# Side chains at the interface of a minibinder and an ArsR family regulator

Our target is an ArsR family transcriptional regulator from Halobellus.

Target sequence: MNERLSVSSFDEQLTAISNLERRRLLLALLNATRNGGLPLDAGAIESDIDERRRRIQLTHVHLPKLVSGGYVDQPRKGSPDRQRLLVTDGPRFDEIRPLLELLEANRGLLPEDWK

Starting binder sequence: SLLKTLINFLENVLDYFEERLDKDRPEVRKAIKDLKEVLKEAEAIYNSGSTDPEELARIYAKIIAVILKALTIVMDIISQ

Co-folded model of the target and the binder:
């Protein structure tokens, strides 16, 4: 159902994809929802950032932001230093899905630093 | 329909530009003008009920291009 979104709801979507690591995670989740790859290990997604720094940023910045926005769920697991960073689509993921599908389908039109 | 979906997305982007971005920025003013022009054309095609595949392909390409250009402008502004 594609109702016209409020400006504040669309603003939340733009903020969610404004960072490369969050954008890559959300696009990987989109693929996993279609192809049966849930739960997804956010720590295993390819990145140009040092692996240790990336895991700190995911744990303390990106995942909390995406979970708070309702786009991502994080199953309750114990210590992050002994566990994969498993995620699933959240209750609001279908709200951001059309934007993610637009980006994925048109990767060739996107600037290089968006990929 | 795909055209209706793209028109809805185009409207969301245009609303965001008009309500949240600084219109003193020339790139914002140009983007608003381009978004409005494509929206007007897309609505005319939609309301006509056209099934001409060449006309539909052209308007799909125009809508996608103007939306993606606008999104890159927003991301540049937000990242500052």
């Amino acid at each position: 159902m594609n109702e016209r979104l409020s400006v504040s709801s669309f603003d939340e979507q733009l903020t969610a994809i404004s960072n490369l690591e969050r954008r890559r995670l959300l696009l990987a989740l989109l693929n996993a929802t279609r192809n049966g790859g849930l739960p997804l290990d956010a720590g295993a997604i390819e990145s140009d950032i040092d692996e240790r720094r990336r895991r700190i940023q995911l744990t303390h910045v990106h995942l909390p932001k995406l979970v708070s926005g309702g786009y991502v769920d994080q199953p309750r697991k114990g210590s992050p230093d002994r566990q994969r960073l498993l995620v699933t689509d959240g209750p609001r993921f279908d709200e951001i899905r059309p934007l993610l599908e637009l980006l994925e389908a048109n990767r060739g039109l996107l600037p290089e630093d968006w990929k | 329909s795909l055209l209706k979906t793209l028109i809805n997305f185009l409207e969301n982007v245009l609303d965001y530009f008009e309500e949240r971005l600084d219109k003193d920025r020339p790139e914002v003013r140009k983007a608003i003008k381009d978004l409005k022009e494509v929206l007007k054309e897309a609505e005319a095609i939609y309301n006509s009920g056209s099934t001409d595949p060449e006309e539909l392909a052209r308007i799909y390409a125009k809508i996608i291009a103007v939306i993606l250009k606008a999104l890159t402008i927003v991301m540049d502004i937000i990242s500052q």

Every structure we discuss, and every effect on binding, is a computed prediction rather than a measurement.

## 1. Y16->R

We begin on the binder's first helix with Y16->R. The tyrosine lies against target F10, D11 and L14 and hydrogen-bonds to D11.

This mutant ranks lower than the starting design, which remains the incumbent, our best so far. No reliable binding pose emerges. Arginine could in principle pair with D11, but probably cannot replace a ring against two hydrophobic neighbours.

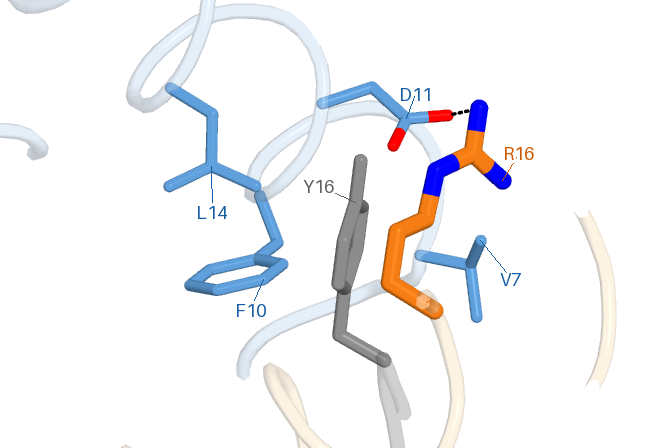
Y16->R beside target V7, F10, D11 and L14, with the old side chain gray, the new one orange and target residues blue. The close-ups each come from a single predicted structure, whose polar contacts are dashed; the description keeps to bonds found in a majority of the models.

## 2. S79->N

Now move to the end of helix 3, where S79->N replaces a serine with no lasting target contact.

The mutant ranks higher and becomes the incumbent. Asparagine hydrogen-bonds to the backbone of target S18, while binder N12 gains contact with target F10. The new bond may help secure this end of the helix.

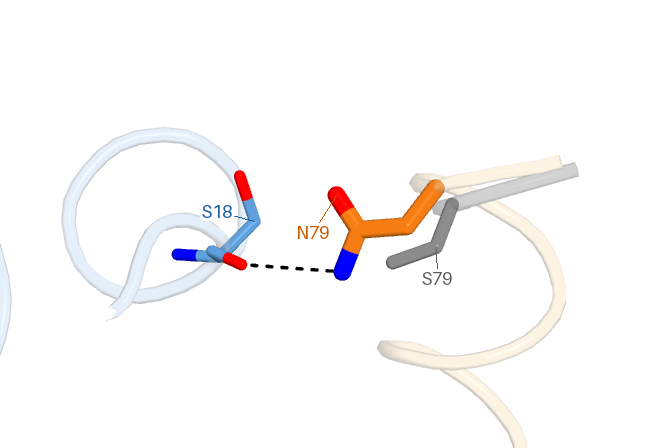
S79->N beside target S18.

## 3. Y16->Q

Back on helix 1, Y16->Q replaces the tyrosine resting against target F10, D11 and L14.

Predicted binding weakens sharply, and the binder cannot be placed with confidence. Neither a charged nor a neutral flexible chain stands in for tyrosine, suggesting that its broad aromatic surface matters.

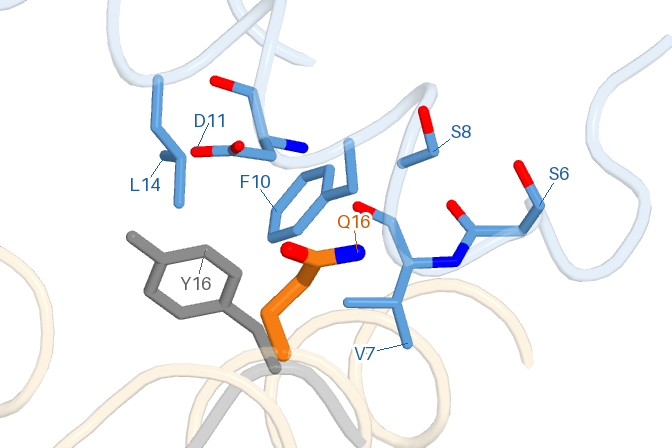
Y16->Q, overlaid on the earlier design's pose, with target S6, V7, S8, F10, D11 and L14.

## 4. T72->I

On helix 3, T72->I changes a threonine that touches target P111 and W114.

This substitution is predicted to strengthen binding, and it carries forward. Isoleucine keeps the same partners, so the likely gain is chemical: hydrocarbon suits the proline and tryptophan rings better than a hydroxyl does.

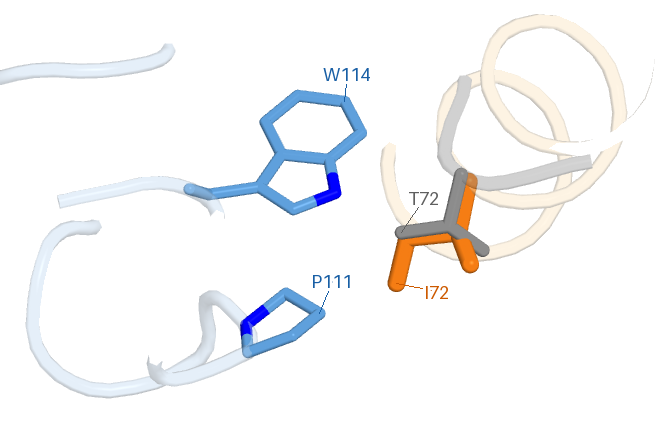
T72->I with target P111 and W114.

## 5. F9->I

Next is F9->I, on helix 1. The phenylalanine reaches target N2, P98, L99 and L102.

The mutant ranks better, giving us a new incumbent. Isoleucine retains P98 and L102, and binder I67 now meets target L102 too. Perhaps the smaller side chain lets both helices settle against this hydrophobic patch.

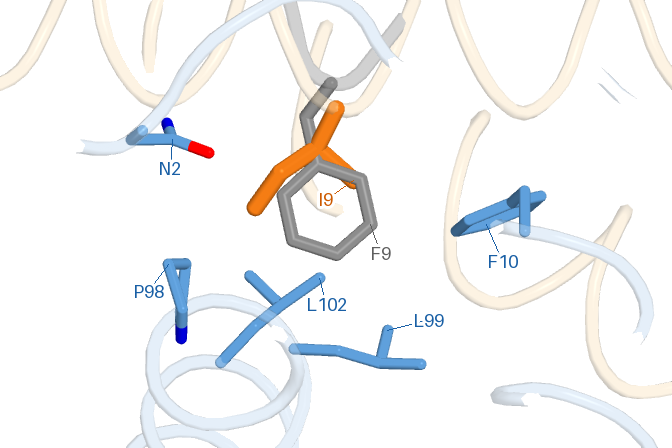
F9->I among target N2, F10, P98, L99 and L102.

## 6. R20->Y

Consider R20->Y, further along helix 1. The arginine leans on target V7 and forms a salt bridge with target D11.

The result ranks far below the incumbent. Tyrosine touches both partners but has no positive charge, a plausible reason for the drop. Binder N8 also loses its hydrogen bond to the backbone of target N2.

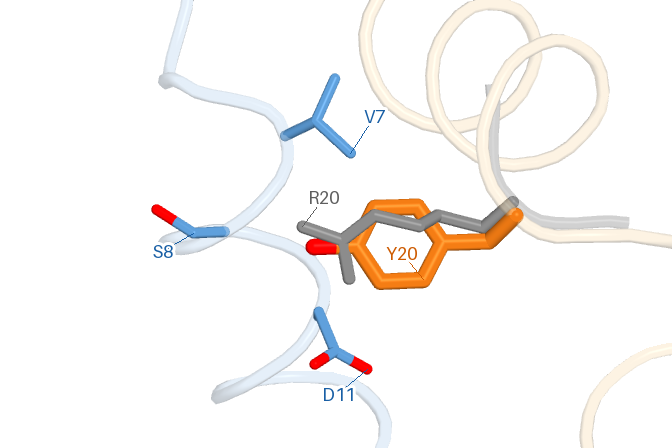
R20->Y near target V7, S8 and D11.

## 7. I78->N

Near the end of helix 3, I78->N puts an amide where isoleucine contacts target S18.

This mutant ranks far worse. Asparagine finds no steady partner, binder I9 loses target L102, and binder N8 and N79 lose their bonds to the target backbone. A hydrophobic residue here apparently helps seat the wider interface.

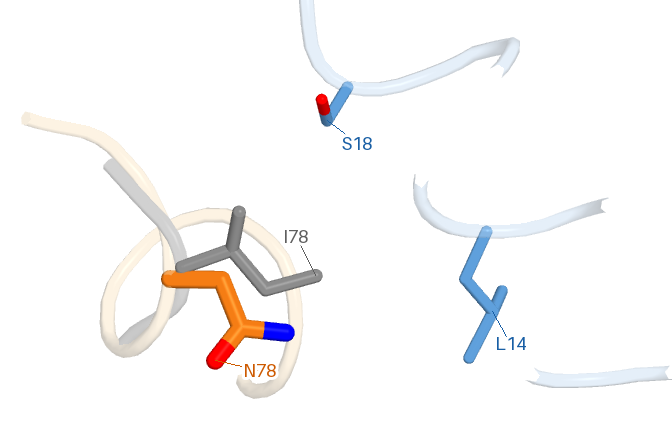
I78->N with target L14 and S18.

## 8. T5->H and L71->V

Here two substitutions arrive together, T5->H on helix 1 and L71->V on helix 3. The threonine only grazes target N2 and P98; the leucine brushes target L14, L99, L103 and W114.

Together they are predicted to weaken binding greatly, leaving no dependable pose. Such light contacts hardly explain this, and we cannot say which substitution is responsible.

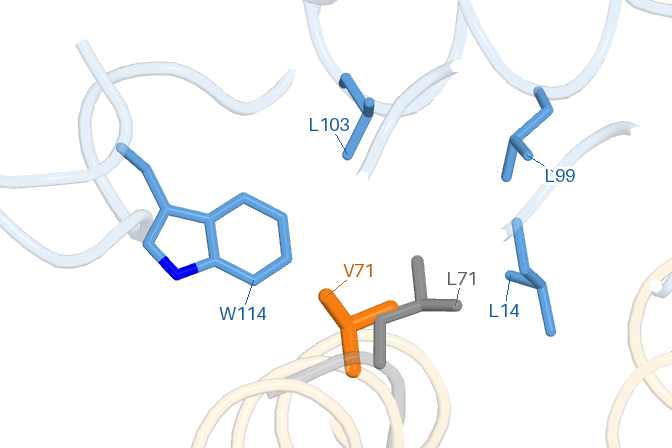
L71->V, overlaid on the earlier design's pose, with target L14, L99, L103 and W114.

## 9. R20->Q

With R20->Q, glutamine replaces the helix 1 arginine that touches target V7 and pairs with target D11.

It ranks much lower than the incumbent. The V7 contact survives, but the salt bridge goes, as do binder N8's bond to target N2 and binder Y16's contact with target F10. Both neutral replacements point toward a role for arginine's charge.

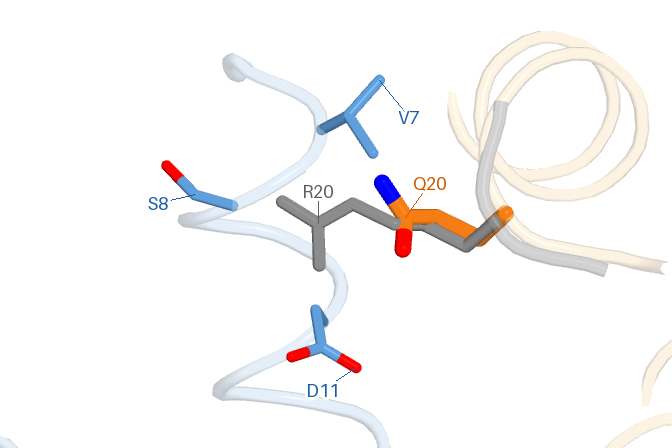
R20->Q beside target V7, S8 and D11.

## 10. L10->A and M75->I

This mutant combines L10->A on helix 1 with M75->I on helix 3. The leucine has no persistent target contact, while the methionine touches target L14, I17, S18 and W114.

The pair ranks higher, and both carry forward. Alanine stays off the interface, and isoleucine keeps target I17, S18 and W114. Binder Y16 regains its hydrogen bond to target D11, while binder I64 and L71 pick up target L102 and L99, respectively. The helices may fit more snugly, though neither substitution can claim the credit alone.

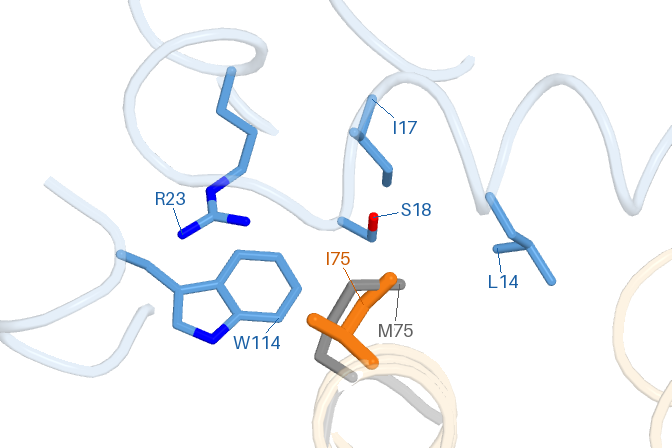
M75->I among target L14, I17, S18, R23 and W114.

## 11. I72->V

I72->V trims one carbon from the helix 3 residue facing target P111 and W114.

The ranking is essentially unchanged, so isoleucine stays. Valine holds both partners, although binder N8 loses some contact with target N2. Either branched hydrophobic residue seems adequate.

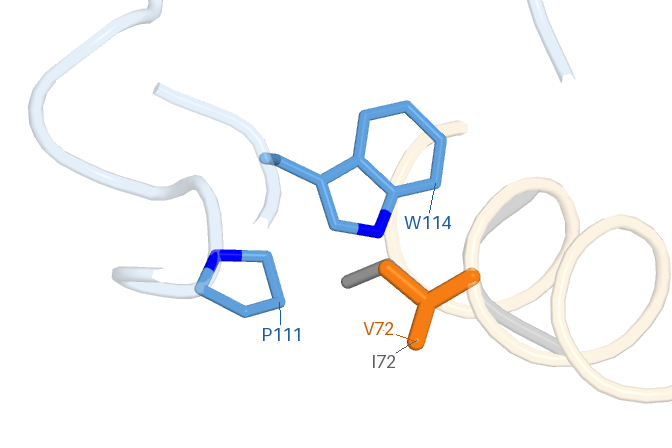
I72->V beside target P111 and W114.

## 12. I78->M

Now take I78->M on helix 3. In the current incumbent, this isoleucine rests against target L14.

Mutant and incumbent rank about level, and the incumbent stays. Methionine touches target L14 and also T15. It presumably preserves the hydrophobic character that asparagine lacks, with no evident benefit from the extra reach.

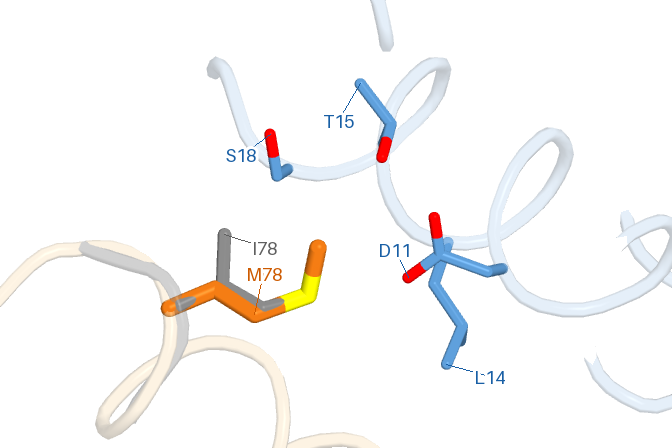
I78->M with target D11, L14, T15 and S18.

## 13. N8->S

On helix 1, N8->S shortens an asparagine that lies against target N2 and hydrogen-bonds to its backbone.

Predicted binding hardly moves, and the substitution is not kept. Serine only skims N2, which suggests that this hydrogen bond is dispensable.

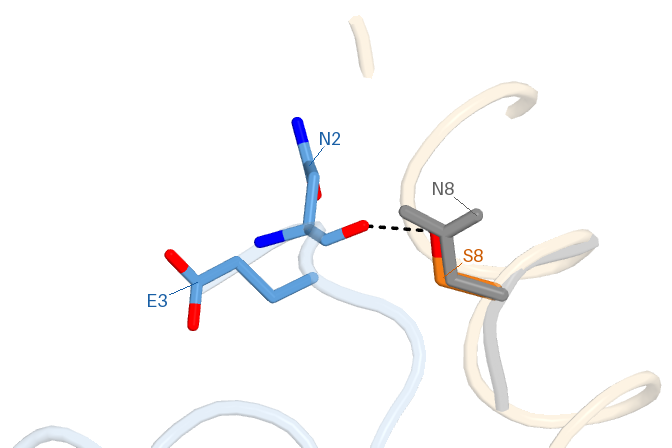
N8->S near target N2 and E3.

## 14. N8->Y

What about a larger residue? N8->Y replaces that same asparagine, bonded to target N2, with an aromatic side chain.

This mutant ranks alongside the incumbent without displacing it. Tyrosine lies against target M1 and N2, and the backbone bond is gone. The target's amino terminus seems to accommodate quite different neighbours.

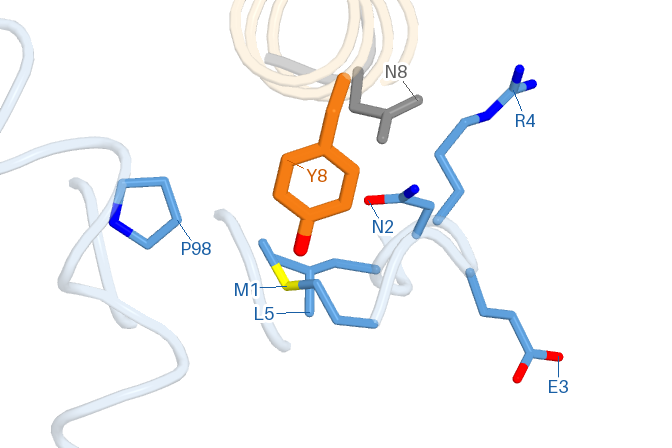
N8->Y with target M1, N2, E3, R4, L5 and P98.

## 15. A57->E

A57->E adds a negative charge early in helix 3, where alanine makes no regular contact with the target.

We see about the same ranking, and alanine remains. Glutamate finds no target partner either, probably because this position lies outside the interface.

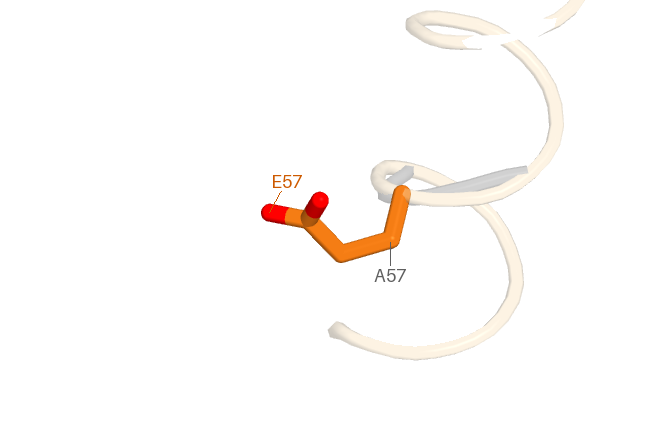
A57->E, with no target residue close enough to be drawn.

## 16. I9->V and L71->A

Next, I9->V on helix 1 accompanies L71->A on helix 3. The isoleucine contacts target P98, L99 and L102, and the leucine shares L99.

The mutant ranks far lower, with no trustworthy pose. Shrinking both residues may leave a gap over target L99. Both mutants that shorten binder L71 fare badly, but neither isolates its effect.

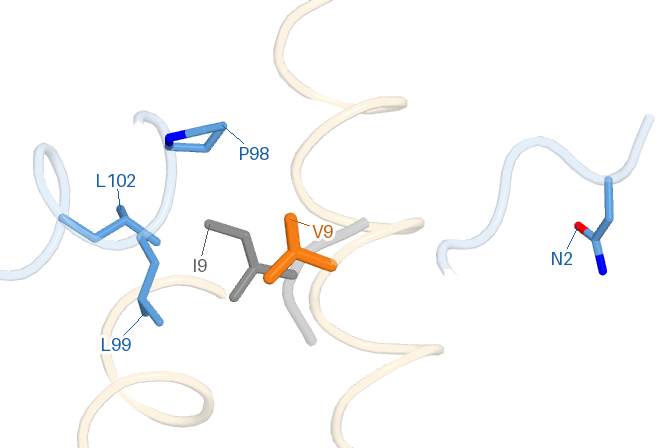
I9->V among target N2, P98, L99 and L102.

## 17. V74->L

V74->L enlarges a helix 3 valine that sits against target L14.

The substitution is predicted to weaken binding. Leucine still touches L14, but helix 1 gives up some contact with target N2 and V7, and binder Y16 loses its hydrogen bond to target D11. The extra bulk may nudge the binder out of position.

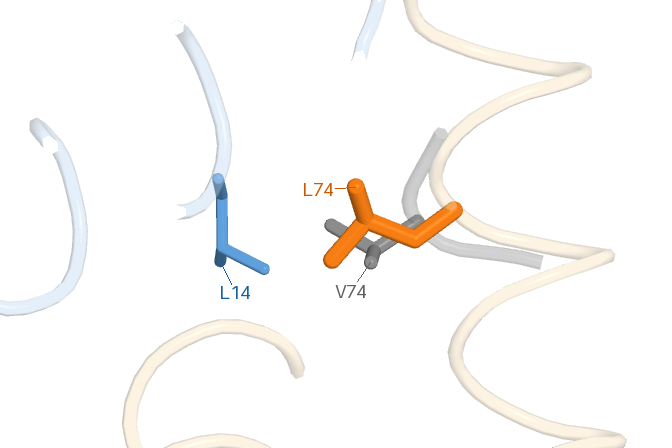
V74->L beside target L14.

## 18. E11->F and L68->R

Here we have E11->F on helix 1 and L68->R on helix 3. The glutamate touches target R4; the leucine nestles among target L102, N106, L109 and L110.

The combination ranks much worse, and its placement is uncertain. Burying a charge among leucines is a likely cost, but removing an acid beside target R4 could also contribute.

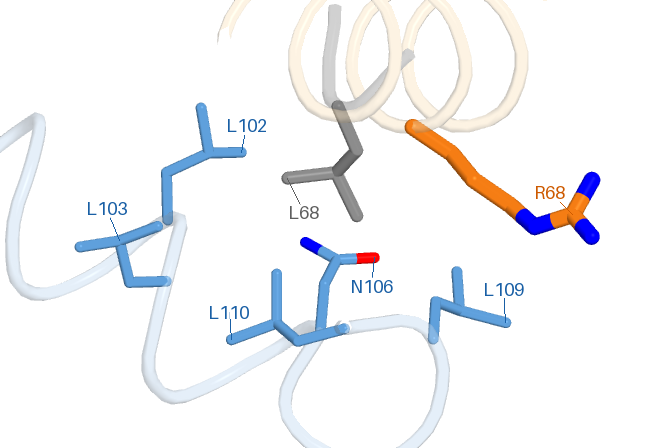
L68->R among target L102, L103, N106, L109 and L110.

## 19. N79->S

N79->S restores the original residue at the end of helix 3, where asparagine hydrogen-bonds to the backbone of target S18.

The two rank about equally, so asparagine stays. Serine now makes that same bond, perhaps because the intervening substitutions have adjusted how the helix sits. A substitution's value can depend on the sequence around it.

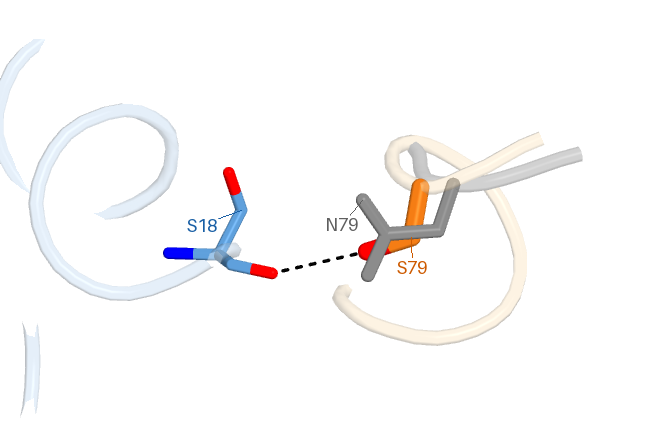
N79->S beside target S18.

## What the predictions favor

The best design overall is mutant 10, which carries F9->I, L10->A, T72->I, M75->I and S79->N. It ranks far higher than the start, and its interface is confidently predicted.

Final binder sequence: SLLKTLINIAENVLDYFEERLDKDRPEVRKAIKDLKEVLKEAEAIYNSGSTDPEELARIYAKIIAVILKALIIVIDIINQ

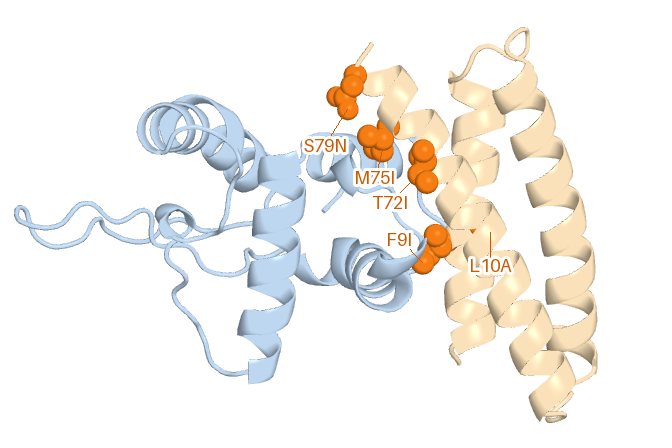
The whole final complex, with the target pale blue, the binder pale orange and side chains that differ from the start as orange spheres.

So what does this target want? The predictions favor a closely fitted hydrophobic face across helices 1 and 3. Binder I9, I64, I67, L68 and L71 cover the target's leucine-rich stretch from P98 to L110. Isoleucine or valine at binder position 72 suits target P111 and W114. Binder V74, I75 and isoleucine or methionine at 78 cover the region around target L14, I17 and S18.

On helix 1, they favor tyrosine at 16 and arginine at 20. In the final model that arginine hydrogen-bonds to target S8 in place of pairing with D11, so its value may extend beyond one salt bridge. Binder position 79 accepts asparagine or serine as a backbone partner, while 8 and 57 tolerate the replacements tried.

The predictions argue against flexible polar residues at 16, neutral replacements at 20, a small polar residue at 78 and extra bulk at 74. More tentatively, since the evidence comes from paired substitutions, they favor keeping charge away from 68 and a full-sized leucine at 71.